# Side-chain replacements in an antibody Fv against HspR

Target, the putative heat shock protein HspR from the Terrabacteria group: MNRPAATEPWFSIGVVARMVNLHPQTLRLYERVGLIAPARSPGNVRLYSESDVERLHKICRLTDELGVNLAAVEVIMRLTDTIEQLQREIETMKAMCEEWKRPGRSGEVTPNTGEEAQ

Starting antibody Fv: VH: QVQLQQSGPRLVRPSQTLSLTCAISGDSVSSIKAAWSWIRQSPSRGLEWLGRTIYRSRWINDYAVSVKSRITVNPDTSRNQFTLQLNSVTPEDTALYYCARIYFKFDGGNIDTSFYWGQGTLVTVSS VL: QSALTQPASVSGSPGQSITISCTGTSSDGEELDFVNWYQQHPDKAPKVLLYEVSKRASGVSSRFSGSKSGNTASLTISGLQAEDQADYHCSSDDDYELEVFGGGTKLTVL

A model of the two together, with the target as the first chain:
Amino acid sequence: MNRPAATEPWFSIGVVARMVNLHPQTLRLYERVGLIAPARSPGNVRLYSESDVERLHKICRLTDELGVNLAAVEVIMRLTDTIEQLQREIETMKAMCEEWKRPGRSGEVTPNTGEEAQ
Amino acid sequence: QVQLQQSGPRLVRPSQTLSLTCAISGDSVSSIKAAWSWIRQSPSRGLEWLGRTIYRSRWINDYAVSVKSRITVNPDTSRNQFTLQLNSVTPEDTALYYCARIYFKFDGGNIDTSFYWGQGTLVTVSS
Amino acid sequence: QSALTQPASVSGSPGQSITISCTGTSSDGEELDFVNWYQQHPDKAPKVLLYEVSKRASGVSSRFSGSKSGNTASLTISGLQAEDQADYHCSSDDDYELEVFGGGTKLTVL
């Protein structure tokens, strides 16, 4: 059996509650205020991904280990989301730059005639 | 102080699309602390939640199963409003339609919630 | 499954206390979560009285209180007054809908 992708929704609320040691009501509160956003099945049941579980673990570390209040957790998670998005954009730009540096054949040190097609 | 002003047609023929608008003043439709909902009320079914849009880095929409195949809730940041579109209406969609703001205020380890409903728009679906 | 049951009507005399119940679907339901209570006077939009079971909305009298036991939530109105005559709705979240409403209760003040 193949392991689901990290973003694929798989876990029910009861399973996740046990995995992260939170009450299901707390998970629903976190969704309500935008700290997490689980997927919905066609039957409208909440389904959580491995990425959602990782996010919940981060929230729990902030609240439990570092004593961060929930208002500050919301800000930290939002800033973290922005940082991750910017990092993905940077990686995309780096990949585009590497594609442009590639001359289309090995051994060639001269660039292509830059203007390829119209 | 937030205000919600509803507009849209009061009569819609069966099989057409019901389209209602909720204009917002005193808040932004893209407020990360708010959720924007549509609820309807009929004598036979009472209050019925239809759907919601929220902004969390992107727009996230959730719809009631009963209307999920026919409903769209669209935010419009340029006009500071959100709309309900309900396709393929039948007389059973005749109801008083409300838009609502649900606002979440983080207060340390607690979350306070406030609610504001629009004035309501009675929509009749008949041939 | 996602239904909430309320009594169709309740009545009381001024000064009395009354309680309106809101019960979730029995066999499959977990405990009710995030129960809200709404007051609706004729020809008006519903107004939230209580949210998260027992928290009073801004400006709501302390005569209104809420509680929950298992899959039943209760709204209690103490010191009943004539202006309390209205329809009362409960709502809750569940795994199938983001919000489900009860059928409503008509309160008559005698």

The site on HspR combines a helical, partly hydrophobic surface (Leu29, Val33, Leu70, Ala71), the helical Arg28 and Arg32, and a strand-and-loop segment from Arg40 to Arg46. Binder residues are marked VH or VL, and unmarked residues belong to the target. Numbering is sequential along each chain.

All structures and binding effects here are computed, and none has been measured. Each design is made from and compared with the template, the best design so far.

## VH F104N

Problem: What does VH F104N do to the predicted strength of the complex?

Solution: It weakens it greatly, and the template stays. VH Phe104 in CDR-H3 rests against target Arg32 and Val33, whereas the asparagine variant has no reliable modelled placement. A small polar amide probably cannot replace the ring's broad nonpolar surface.

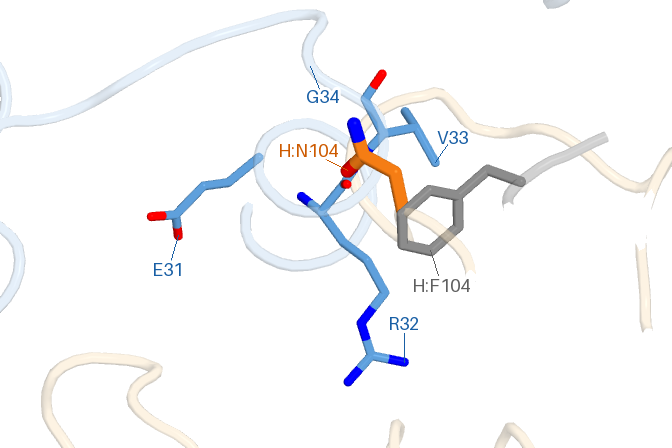
VH F104N laid onto the template's pose, with the old side chain gray, the new one orange, and target Glu31, Arg32, Val33 and Gly34 blue. Throughout, dashed lines are the polar contacts of just the one model drawn; the text counts only contacts that most of the models share.

## VH G108Y

Problem: Classify VH G108Y as likely to enhance, reduce or preserve affinity.

Solution: Predicted affinity is sharply reduced, so glycine remains. VH Gly108 in CDR-H3 forms a backbone-to-backbone hydrogen bond with target Ala71. With tyrosine, the binding pose becomes uncertain, perhaps because so close an approach leaves no room for a ring.

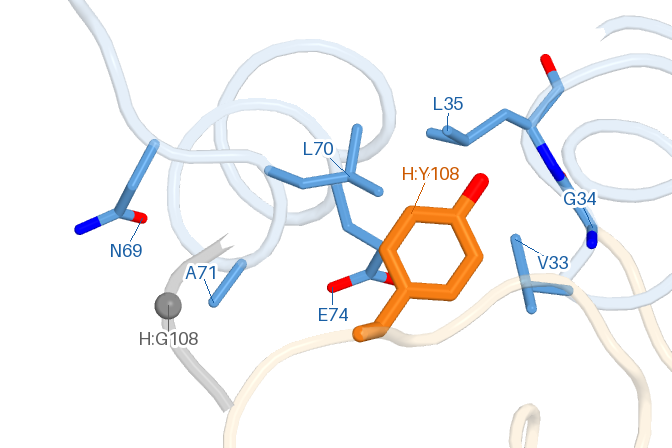
VH G108Y overlaid on the template's pose near target Val33, Leu70, Ala71 and Glu74.

## VH I111V/VL Y96Q

Problem: Is it true that VH I111V/VL Y96Q would leave predicted binding unaffected?

Solution: No, it would drop steeply, and neither replacement is kept. VH Ile111 in CDR-H3 nestles among target Leu29, Val33 and Leu70. VL Tyr96 in CDR-L3 lies against Val45 and hydrogen-bonds through its backbone to Asn44. The variant cannot be placed with confidence. Both replacements remove nonpolar surface, but their effects cannot be separated.

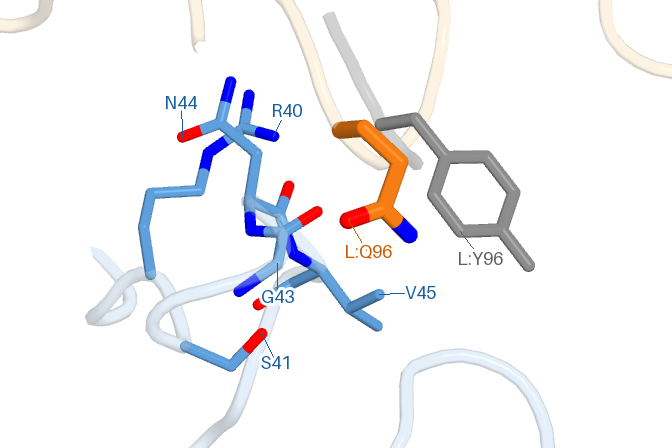
VL Y96Q superimposed on the template's pose beside target Arg40, Asn44 and Val45.

## VL D93Y

Problem: How does VL D93Y affect the modelled strength of the complex?

Solution: It weakens it, leaving the template unchanged. VL Asp93 in CDR-L3 forms a salt bridge with target Arg32, and no dependable pose emerges with tyrosine. Crowding by the ring is a possible cause, although this design alone cannot distinguish added bulk from lost charge.

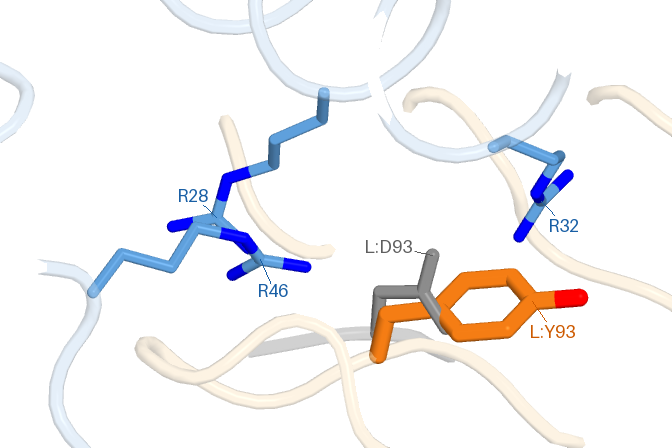
VL D93Y laid onto the template's pose with target Arg28, Arg32 and Arg46.

## VL F34N

Problem: Is VL F34N predicted to be affinity-enhancing, affinity-reducing or neutral?

Solution: Strongly affinity-reducing in the prediction, so it is set aside. VL Phe34 in CDR-L1 spans target Gln25, Arg28, Leu29 and Arg32. The variant's contacts are unresolved, but asparagine is probably too short and polar to cover this helix face.

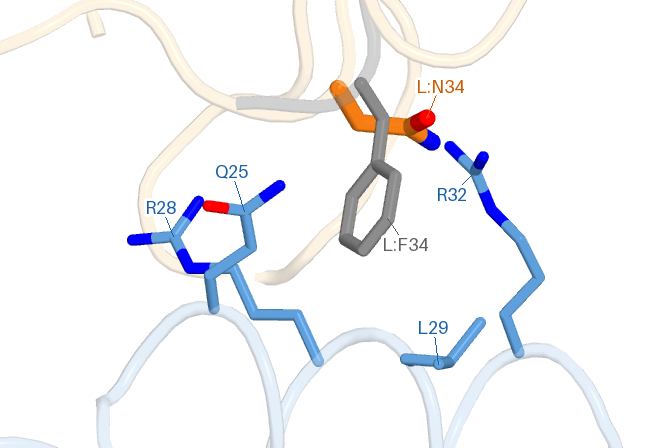
VL F34N overlaid on the template's pose against target Gln25, Arg28, Leu29 and Arg32.

## VH F106Y/VL D93I

Problem: Would VH F106Y/VL D93I leave computed binding as it is?

Solution: No, it would fall heavily, and the template stands. VH Phe106 in CDR-H3 contacts target Val33, Ala71 and Glu74, while VL Asp93 pairs with Arg32. The variant finds no convincing pose. A poorly accommodated hydroxyl, a branched hydrophobic group beside arginine, or both could be responsible.

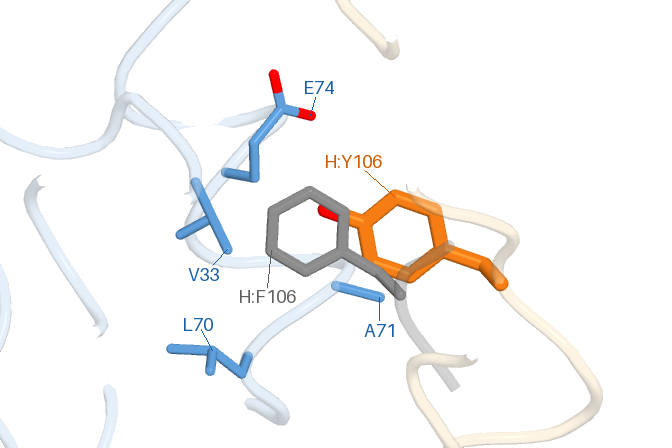
VH F106Y superimposed on the template's pose among target Val33, Leu70, Ala71 and Glu74.

## VL D93S/D94S

Problem: What does VL D93S/D94S do to the predicted strength of the complex?

Solution: It strengthens it, and this design becomes the template. VL Ser93 gives up the salt bridge and only grazes target Arg32. VL Ser94 keeps the backbone hydrogen bond that aspartate makes to Arg46.

Elsewhere, VH Arg52 gains hydrogen bonds to the backbone of target Glu31 and Arg32, and VH Ile60 meets Ala37, while VL Asp33 loses its packing against Arg28. The small polar serines may let the Fv settle differently. Neither earns the credit alone, but the Arg32 salt bridge appears dispensable.

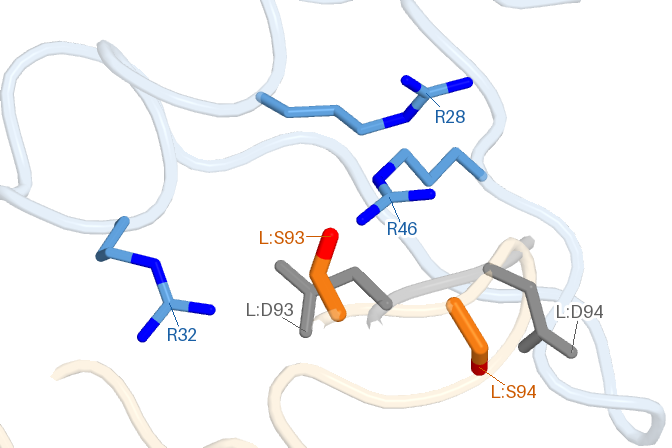
VL D93S/D94S beside target Arg28, Arg32 and Arg46.

## VL E31D/F34V

Problem: Classify the expected effect of VL E31D/F34V on affinity as enhancing, reducing or neutral.

Solution: A large reduction is expected, and the pair is dropped. In CDR-L1, VL Glu31 has no persistent target contact, while VL Phe34 covers Arg28, Leu29 and Arg32. The variant's placement is unreliable. Given VL F34N, losing the ring is the likelier cause, though VL E31D may contribute.

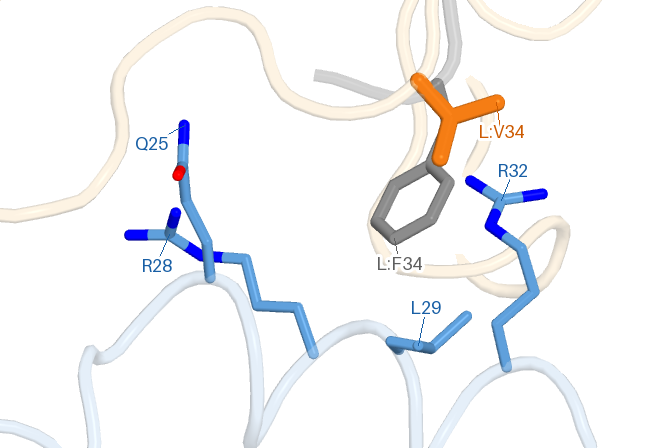
VL F34V laid onto the template's pose near target Gln25, Arg28, Leu29 and Arg32.

## VH R56G/VL D95Y

Problem: Is it true that VH R56G/VL D95Y would make no difference to predicted binding?

Solution: No, it would decline sharply, so the template holds. VH Arg56 in CDR-H2 hydrogen-bonds to the backbone of target Val33 and leans on Gly34. The backbone of VL Asp95 in CDR-L3 bonds to Arg40 and Arg46. The variant yields no trustworthy pose. Glycine removes a long side chain and tyrosine removes a negative charge near arginines, so either could matter.

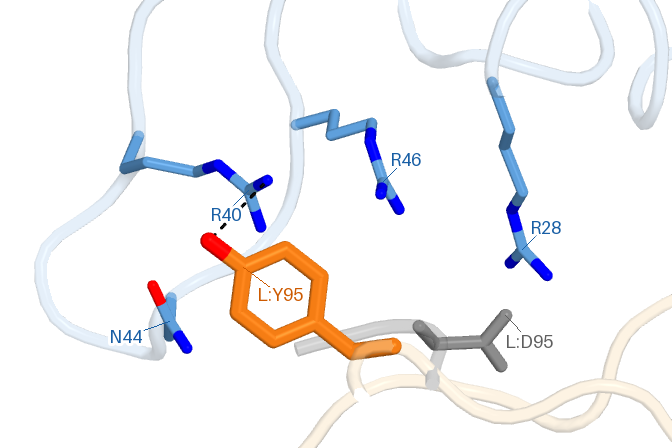
VL D95Y with target Arg28, Arg40, Asn44 and Arg46.

## VH G109N

Problem: How does VH G109N change the computed strength of the complex?

Solution: It strengthens it and joins the two serines in the template. VH Gly109 in CDR-H3 makes no lasting target contact, whereas asparagine reaches Asn69 and hydrogen-bonds to the backbone of Leu70. Its amide plausibly suits the exposed backbone where a target loop meets a helix. VH Val65 also gains contact with target Gly43, and VL Phe34 with Gln25.

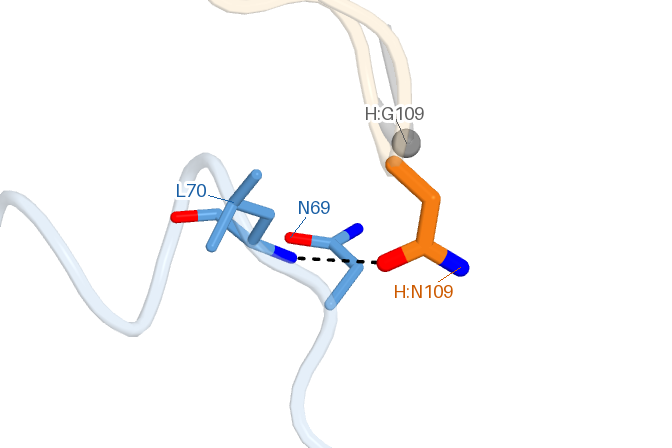
VH G109N beside target Asn69 and Leu70.

## VH R58I

Problem: Is VH R58I modelled as affinity-enhancing, affinity-reducing or neutral?

Solution: It is modelled as affinity-reducing, and arginine stays. VH Arg58 in CDR-H2 only brushes target Ala37, and isoleucine makes no consistent contact. The contacts of VH Val65 with Gly43 and VL Phe34 with Gln25 disappear. The local change explains little, so the effect may be indirect.

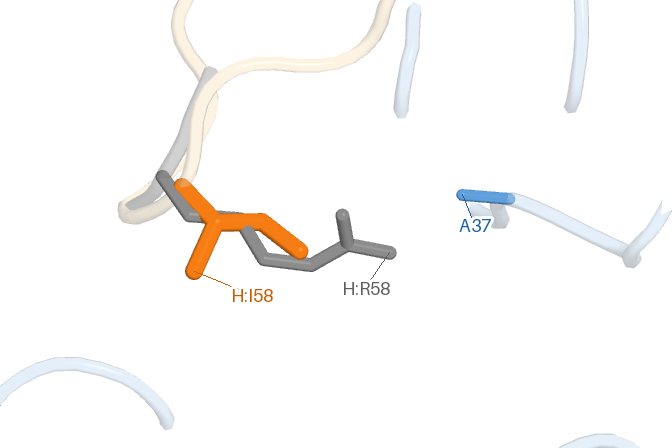
VH R58I near target Ala37.

## VH R52Q/VL Y96M

Problem: Would predicted binding be unaffected by VH R52Q/VL Y96M?

Solution: No, it would be much weaker, and neither replacement carries forward. VH Arg52 in CDR-H2 bonds to the backbone of target Glu31 and Arg32. VL Tyr96 lies against Asn44 and Val45, and its backbone bonds to Arg40 and Asn44. The variant's pose is unresolved. Glutamine may lack the reach and methionine the flat surface, but neither is tested alone.

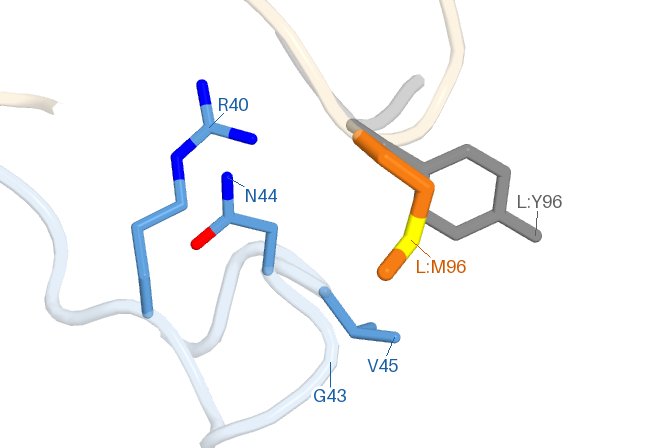
VL Y96M overlaid on the template's pose with target Arg40, Gly43, Asn44 and Val45.

## VH D107F

Problem: What does VH D107F do to the expected strength of the complex?

Solution: It weakens it severely, so aspartate is retained. VH Asp107 in CDR-H3 scarcely meets target Ala71, yet the phenylalanine variant cannot be positioned reliably. That marginal contact does not explain the loss. The ring may crowd the target helix or disturb the binder loop.

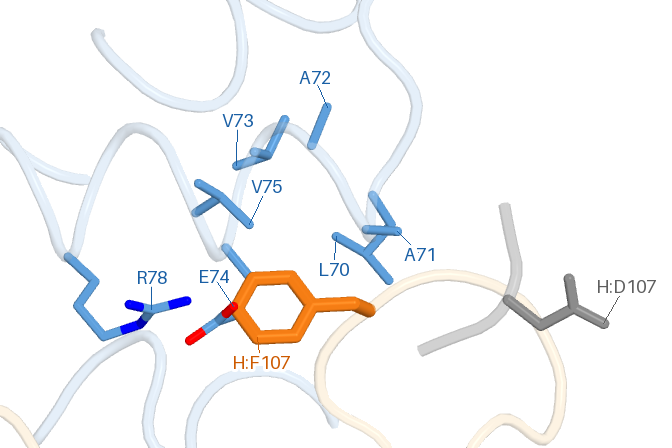
VH D107F superimposed on the template's pose near target Leu70, Ala71, Glu74 and Arg78.

## VH I54L

Problem: Classify VH I54L as predicted to enhance, reduce or preserve affinity.

Solution: It enhances predicted affinity and enters the template. VH Ile54 in CDR-H2 lightly touches target Arg32, Val33 and Gly34, while leucine skims only the latter two. These contacts do not account for the gain, though moving the branch point away from the backbone may ease local packing.

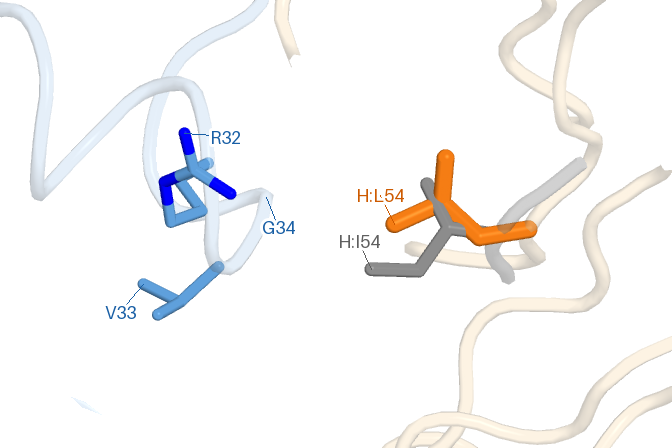
VH I54L beside target Arg32, Val33 and Gly34.

## VH I54L/G109N with VL D93S/D94S

The best design of the series, predicted to bind far better than the start, is: VH: QVQLQQSGPRLVRPSQTLSLTCAISGDSVSSIKAAWSWIRQSPSRGLEWLGRTLYRSRWINDYAVSVKSRITVNPDTSRNQFTLQLNSVTPEDTALYYCARIYFKFDGNNIDTSFYWGQGTLVTVSS VL: QSALTQPASVSGSPGQSITISCTGTSSDGEELDFVNWYQQHPDKAPKVLLYEVSKRASGVSSRFSGSKSGNTASLTISGLQAEDQADYHCSSSSDYELEVFGGGTKLTVL

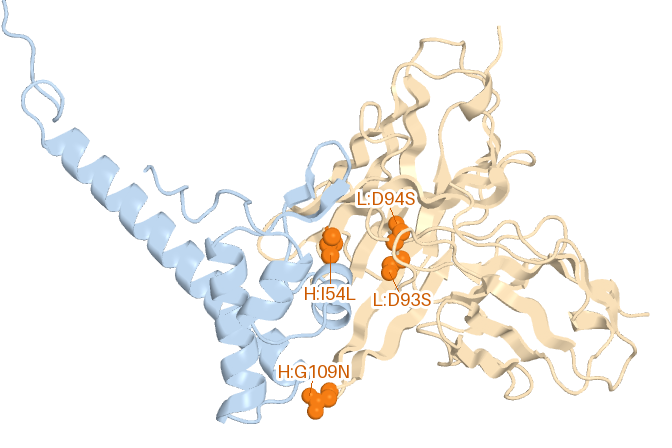
The whole final complex, with the target pale blue, the binder pale orange, and the VH I54L/G109N and VL D93S/D94S side chains as orange spheres.

## What HspR wants from a binder

The predictions favor large nonpolar side chains against the target helices. The clearest cases are VH Phe104 on Arg32 and Val33, and VL Phe34 along the face from Gln25 to Arg32. VH Phe106 and VH Ile111 also cover the helices, and VL Tyr96 covers Asn44 and Val45, although these three are changed only in pairs.

Around this core, the predictions favor hydrogen bonds to the target backbone, from a compact VH Gly108, the amide-bearing VH Asn109, and the long VH Arg52 and VH Arg56. They also prefer serines together at VL 93 and 94, and leucine at VH 54.

They disfavor shrinking the central aromatics, placing rings at VH 107, VH 108 or VL 93, and exchanging VH Arg58 for isoleucine. Despite the site's many arginines, a close fit appears to matter more than pairing each one with an acidic side chain.